Substitutions in a minibinder against a lipocalin-like protein

The target is a lipocalin-like domain-containing protein. Its binding site combines a hydrophobic patch on the strands with a rim of loops and short helices bearing polar and charged side chains.

Target sequence: MLKRTFFLLILSLSISSACERDDEGSSDNLAFTATNLAGDWQRTGEFKGQPNDSLGIKEPSEDLFSQFESCRKDDMIRYVRGTQEMGNTYFWGIGKNACHSQMADSFIEIGNWELQESGVLSHSYNGVNELFVVIFLTRKRLLIRSELGIREADGTVYQFTDYERIK

The starting binder, 67 residues long, meets this site with two helices: MREERERLIRELREVFLNGLKAIKEARRRGASPGEIERLERDLLERYAILRQAVDDLAEEEEEEEEE

The predicted pose of the binder on its target:
Amino acid sequence: MLKRTFFLLILSLSISSACERDDEGSSDNLAFTATNLAGDWQRTGEFKGQPNDSLGIKEPSEDLFSQFESCRKDDMIRYVRGTQEMGNTYFWGIGKNACHSQMADSFIEIGNWELQESGVLSHSYNGVNELFVVIFLTRKRLLIRSELGIREADGTVYQFTDYERIK
Amino acid sequence: MREERERLIRELREVFLNGLKAIKEARRRGASPGEIERLERDLLERYAILRQAVDDLAEEEEEEEEE
Repeated sequence: MLKRTFFLLILSLSISSACERDDEGSSDNLAFTATNLAGDWQRTGEFKGQPNDSLGIKEPSEDLFSQFESCRKDDMIRYVRGTQEMGNTYFWGIGKNACHSQMADSFIEIGNWELQESGVLSHSYNGVNELFVVIFLTRKRLLIRSELGIREADGTVYQFTDYERIK
Repeated sequence: MREERERLIRELREVFLNGLKAIKEARRRGASPGEIERLERDLLERYAILRQAVDDLAEEEEEEEEE
């Protein structure tokens, strides 16, 4: 029974195997899993744009990151996987260049997170549940956007945050 | 003495998280991204001041225990 179905899949699999190798070469995204998201990520960009702007097809409609003070440009987000006894937690990381020197290198616990295989990411704290969509998740890059957009004259505009994994 | 510091830490966290919630509400209502960044900076400033007060209490506790 399974082997008969498998015989038909063998023919399809030969073609799919070539596609799988090409897919790895054409896509940088890791599976959207807690293991792959966990870690420390430095914010490297923030912008408003339409969905296709995250693909580098055209300039974003507004670059927000360049407007930050220098002491806010090395902020981070830390995602920690939960254990049997603890949930997934996330932190606001201040970085070395802090606006207040006593805060340098600090991580402030915010709340909890969950990542769905679909790429929906939730942040929860103090009765707030905020949703994001993961656009890119690679070994070195995390790009998320707000799940909700704002209607503007040229269409719905989203806020994107770009991160780079810290070594 | 340690109970006072621990209570202050809990109060600091409540103030901080309530501040984050207010900022999220401001974003939802259409506050500009620049205004949001300023609000976040102001919240971190308040957090830093209160955290310093917590650290000062911890230092006082160490001195009293050594006496």

All structures and binding outcomes here are computed, and none has been tested experimentally. Each trial alters the incumbent, the best design so far. Substituted residues always belong to the binder, and the partners they contact belong to the target.

1. What does F16V+E37W+R41N do? Phe16 in helix 1 rests on target Trp92, Ile108 and Ile110; in helix 2, Glu37 touches Phe68 and Arg41 forms a salt bridge with Glu69. Result: The combination is predicted to weaken binding greatly, and no reliable pose emerges. Valine may underfill the hydrophobic patch, but no substitution is isolated.

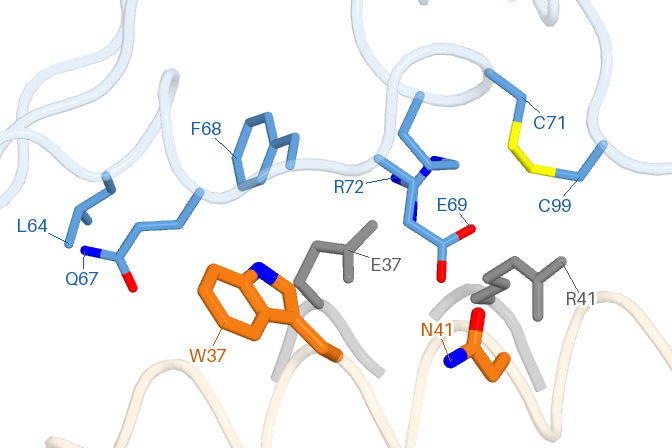
E37W and R41N overlaid on the incumbent's pose near target Phe68, Glu69 and Arg72, with old side chains gray, new ones orange and target residues blue. Throughout, dashed lines are the polar contacts of just the one model drawn; the text counts only contacts that most of the models share.

2. How does R13K fare? Arg13 in helix 1 hydrogen-bonds to the backbone of target Glu109 and Ile110. Result: It is predicted to be neutral and is not kept. Lys13 makes no lasting contact, suggesting that those bonds are dispensable.

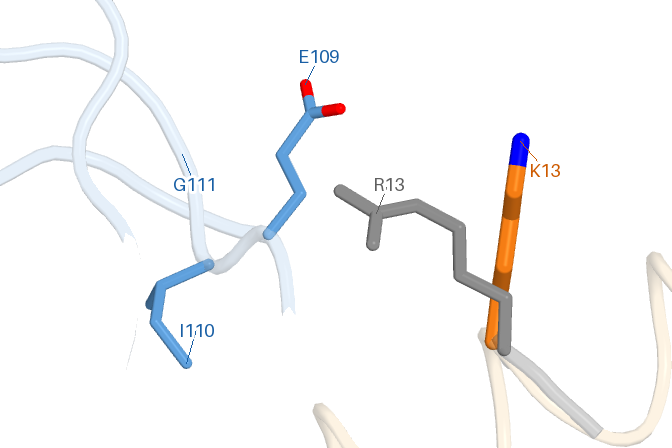
R13K beside target Glu109 and Ile110.

3. What follows from L20Q+E40Y+Y47I? Leu20 lies against target Trp92, Ile110 and Tyr125, Glu40 pairs with Arg72 and touches Trp92, and Tyr47 covers Met103 and Ile108. Result: The predicted effect is strongly negative, with no dependable pose. Polar glutamine on a hydrophobic surface and the loss of a charge pair are both plausible causes.

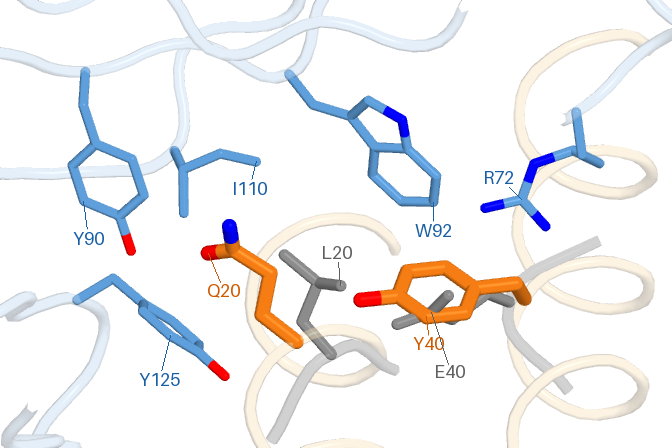
L20Q and E40Y overlaid on the incumbent's pose near target Arg72, Trp92 and Tyr125.

4. What about L17A+L20E+L44M? Leu17 contacts target Ile110, Tyr125 and Asn126, Leu20 adjoins it on the patch, and Leu44 in helix 2 meets Trp92 and Ile94. Result: The set is predicted to be highly deleterious, and the binder cannot be placed confidently. Alanine removes nonpolar surface and glutamate would bury a charge; either could be responsible.

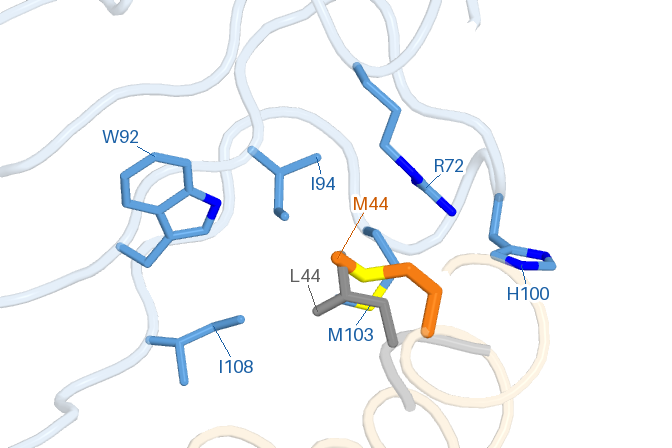
L44M among target Trp92, Ile94 and Ile108.

5. How does helix 2 respond to L44F+E45R+R51I? Leu44 sits on target Trp92 and Ile94, Glu45 touches His100, and Arg51 hydrogen-bonds to Ser106. Result: Binding is predicted to weaken sharply. Phe44 retains only Trp92, Arg45 stays on His100, and Ile51 trades the hydrogen bond for contact with Gln102. Binder Glu37 and Glu40 lose their aromatic partners, perhaps because the bulkier Phe44 displaces the helix.

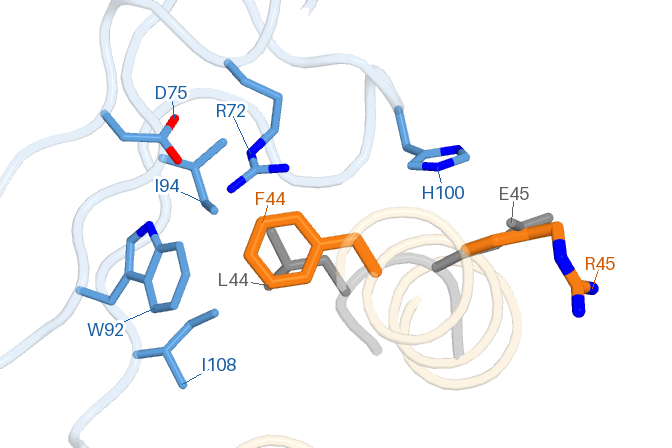
L44F and E45R near target Trp92, Ile94 and His100.

6. What is the effect of Q52M? Gln52 in helix 2 has no stable partner on the target. Result: The predicted effect is strongly negative. Met52 has no partner either, while binder Arg13 loses packing against Glu109 and Ala48 against Gln102. These small changes do not explain so large a drop.

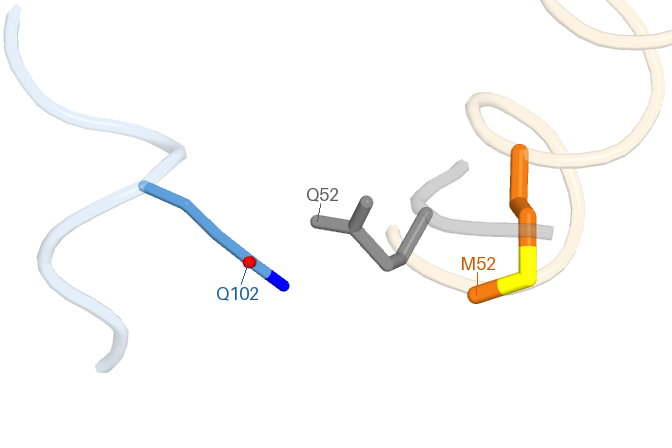
Q52M near target Gln102.

7. How does helix 1 take R13W+F16Y+L17M? Arg13 binds the target backbone, while Phe16 and Leu17 flank target Ile110. Result: The trio is predicted to weaken binding severely, leaving the pose uncertain. Tryptophan's bulk or tyrosine's hydroxyl may fit poorly, though their effects cannot be separated from methionine's.

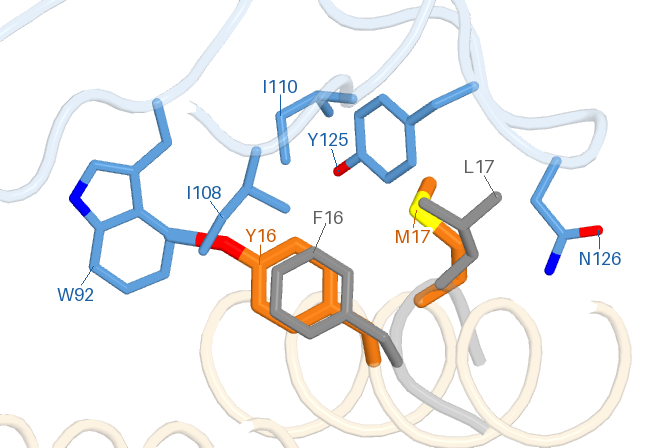
F16Y and L17M near target Trp92, Ile110 and Tyr125.

8. What does R41N do alone? Arg41 forms a salt bridge with target Glu69. Result: It is predicted to be beneficial, and this design becomes the incumbent. Asn41 lies against Arg72, hydrogen-bonds to it and makes a backbone hydrogen bond with His100. A short, neutral amide probably suits the neighborhood of Arg72 better than another positive charge. The loss in trial 1 therefore likely involves F16V or E37W.

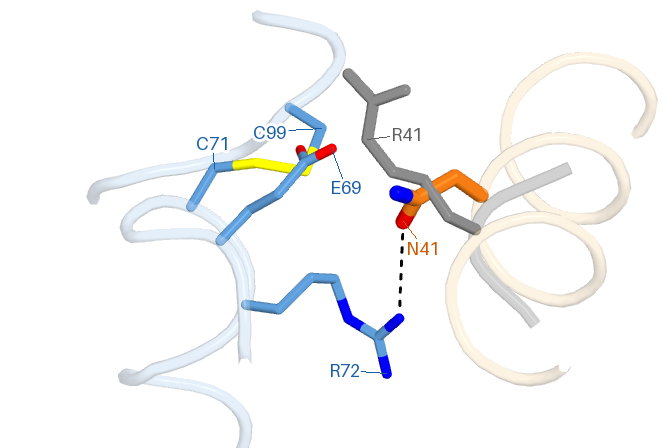
R41N beside target Glu69 and Arg72.

9. What comes of K24H+R28Q+E37D? Lys24 touches target Val128 and pairs with Glu130, Arg28 has no regular partner, and Glu37 contacts Phe68, Glu69 and Arg72. Result: The combination is predicted to be strongly deleterious. His24 replaces the salt bridge with a hydrogen bond, Gln28 grazes Leu148, and Asp37 pairs with Arg72. The binder shifts, drawing Leu20 and Glu40 off Trp92 and Leu44 off Ile94, which may account for the loss.

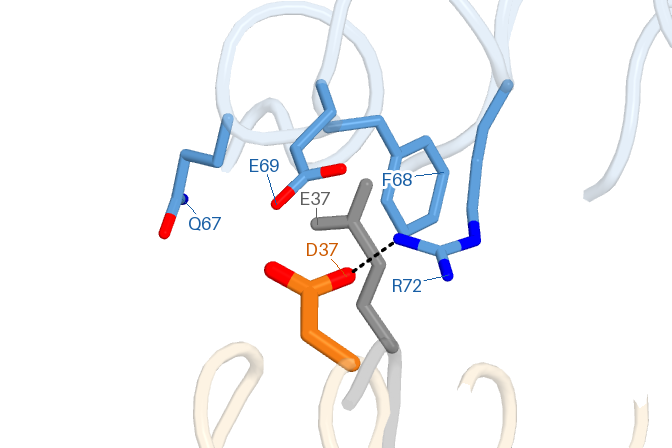
E37D near target Phe68, Glu69 and Arg72.

10. And R13H+P33V+E37D? Arg13 binds the backbone of target Glu109 and Ile110, Pro33 touches Leu64, and Glu37 sits by Phe68, Arg72 and the like-charged Glu69. Result: The set is predicted to strengthen binding, and all three join Asn41 in the incumbent. His13 keeps the Glu109 bond, Val33 reaches both Leu64 and Phe68, and Asp37 gains a salt bridge with Arg72. Binder Phe16 leaves Ile110, but Glu14 now bonds to Asn126, and Arg27 engages Ile150 and Glu152. Better packing and charge pairing probably help, although no single substitution can take the credit.

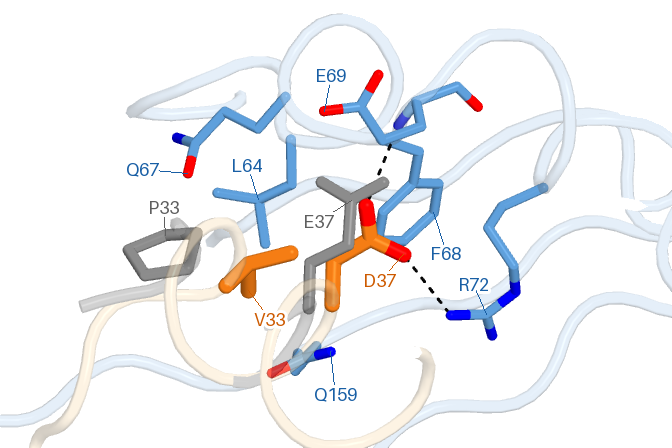
E37D and P33V near target Leu64, Phe68 and Arg72.

11. What does K24H do by itself? Lys24 in helix 1 forms a salt bridge with target Glu130. Result: The predicted effect is large and negative. His24 touches Val128 and hydrogen-bonds to Glu130, but the pose moves, separating binder Arg27 from Ile150 and Glu152, and Val33 from Leu64. Shorter and mostly uncharged, histidine apparently anchors this edge less well.

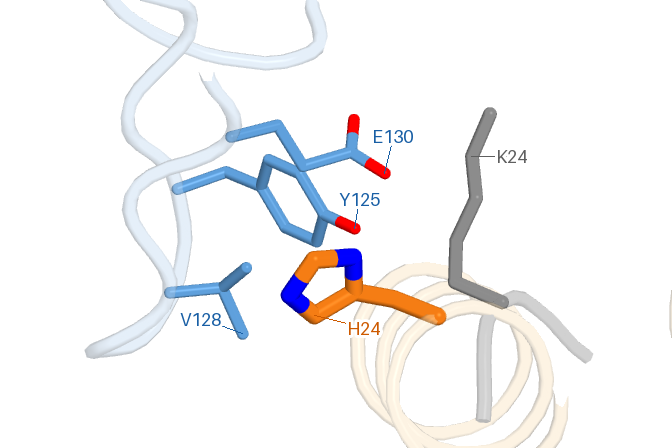
K24H beside target Val128 and Glu130.

12. How does K21A+K24H+N41L compare? Lys21 lies on target Val128, Lys24 pairs with Glu130, and Asn41 bonds with Arg72 and His100. Result: It is predicted to weaken binding greatly. Ala21 only brushes Tyr125 and Val128, His24 hydrogen-bonds to Glu130, and Leu41 has no stable partner. The binder shifts and Arg27 disengages again, so K24H alone could explain the outcome.

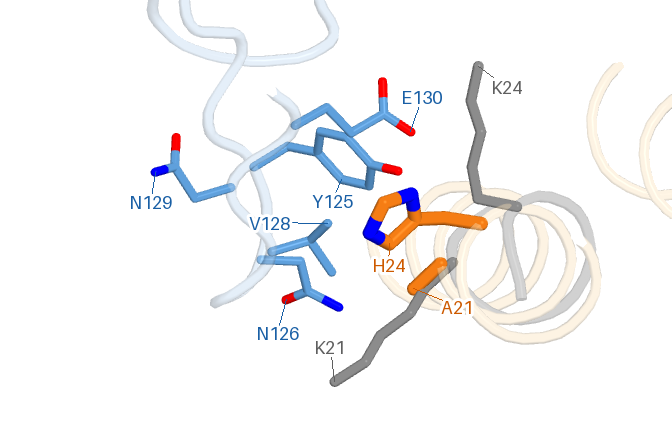
K24H and K21A near target Val128 and Glu130.

13. What happens with E14Q? Glu14 in helix 1 hydrogen-bonds to target Asn126. Result: The substitution is predicted to be highly deleterious, and no trustworthy pose is found. Glutamine can also form hydrogen bonds, so the negative charge may matter, but this contact alone does not explain the drop.

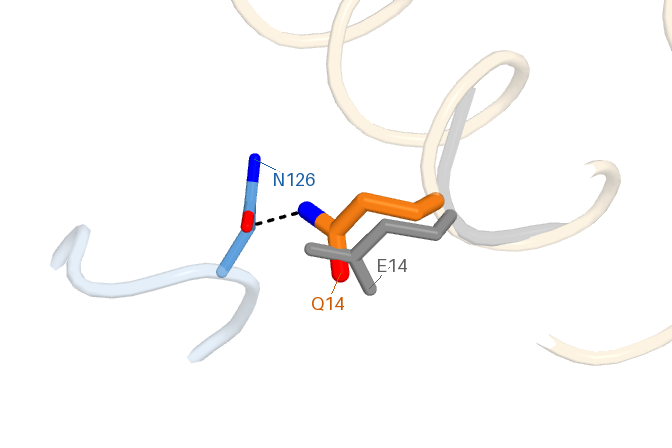
E14Q beside target Asn126.

14. What is the outcome of K21I? Lys21 rests against target Val128. Result: Binding is predicted to weaken drastically, with no settled pose. Lysine can offer a flexible nonpolar stem while its charge stays in water, an arrangement that branched isoleucine may be unable to replace.

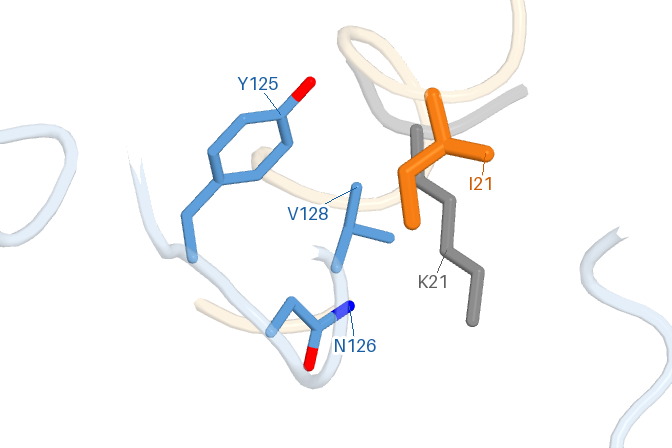
K21I near target Tyr125, Asn126 and Val128.

15. What does L50M change? Leu50 in helix 2 makes no persistent target contact. Result: The predicted effect is neutral, and the incumbent stays. Met50 also stands clear of the target, so this conservative exchange probably leaves the interface undisturbed.

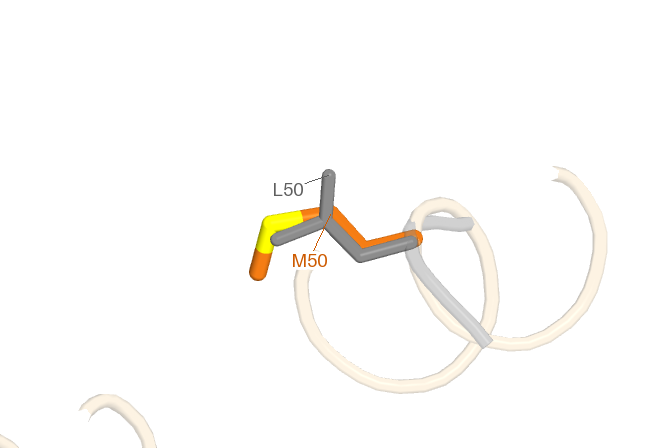
L50M, with no target residue close enough to draw.

16. How does K24H+G34K+A48F fare? Lys24 pairs with target Glu130, Gly34 makes a backbone hydrogen bond with Gln67, and Ala48 touches Gln102 and Met103. Result: The set is predicted to be deleterious. His24 again exchanges the salt bridge for a hydrogen bond, Lys34 has no lasting contact, and Phe48 adds His100. Binder His13 and Glu14 lose their hydrogen bonds and Phe16 leaves Trp92. The drop is smaller than with K24H alone, so the other two substitutions may partly compensate.

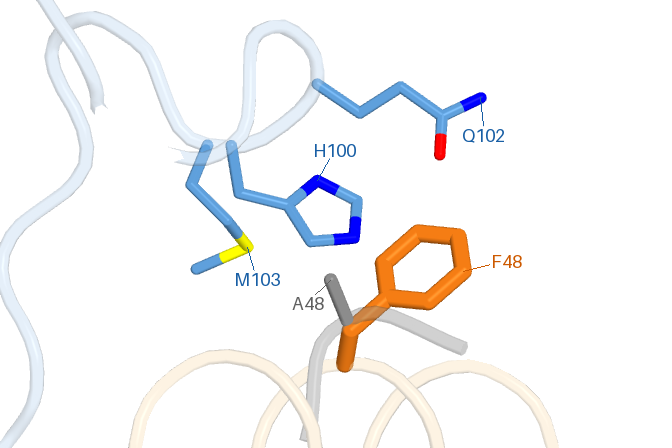
A48F near target His100, Gln102 and Met103.

The best design overall comes from trial 10. It carries R13H+P33V+E37D+R41N, has a confidently modelled interface and is predicted to bind better than the start.

Final sequence: MREERERLIRELHEVFLNGLKAIKEARRRGASVGEIDRLENDLLERYAILRQAVDDLAEEEEEEEEE

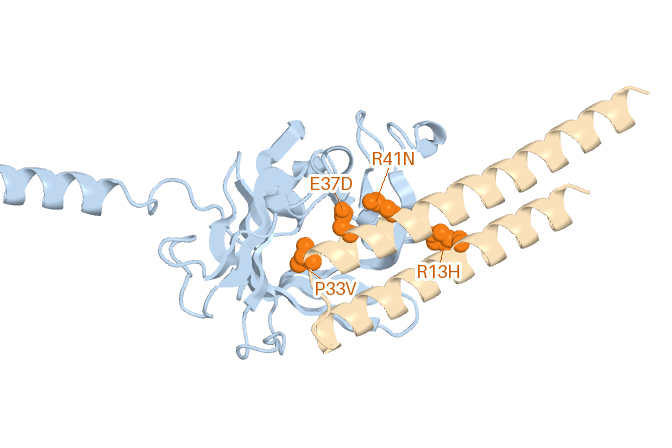
The final complex, with the target pale blue, the binder pale orange and the substituted side chains as orange spheres.

The predictions favor a binder that covers target Trp92, Ile94, Met103, Ile108, Ile110 and Tyr125 with Phe16, Leu17, Leu20, Leu44 and Tyr47. Every trial that alters these binder residues fares much worse, though each includes several substitutions.

Around that core, the favored design surrounds target Arg72 with acidic Asp37 and Glu40 and the short amide of Asn41, and sets nonpolar Val33 against Leu64 and Phe68. Along helix 1, it places Glu14 at target Asn126, Lys21 on Val128, Lys24 at Glu130 and Arg27 at Glu152. Positions 13 and 50 tolerate conservative exchanges. The predictions argue against histidine at 24, glutamine at 14, isoleucine at 21 and methionine at 52, the last a reminder that a residue without target contacts can still matter.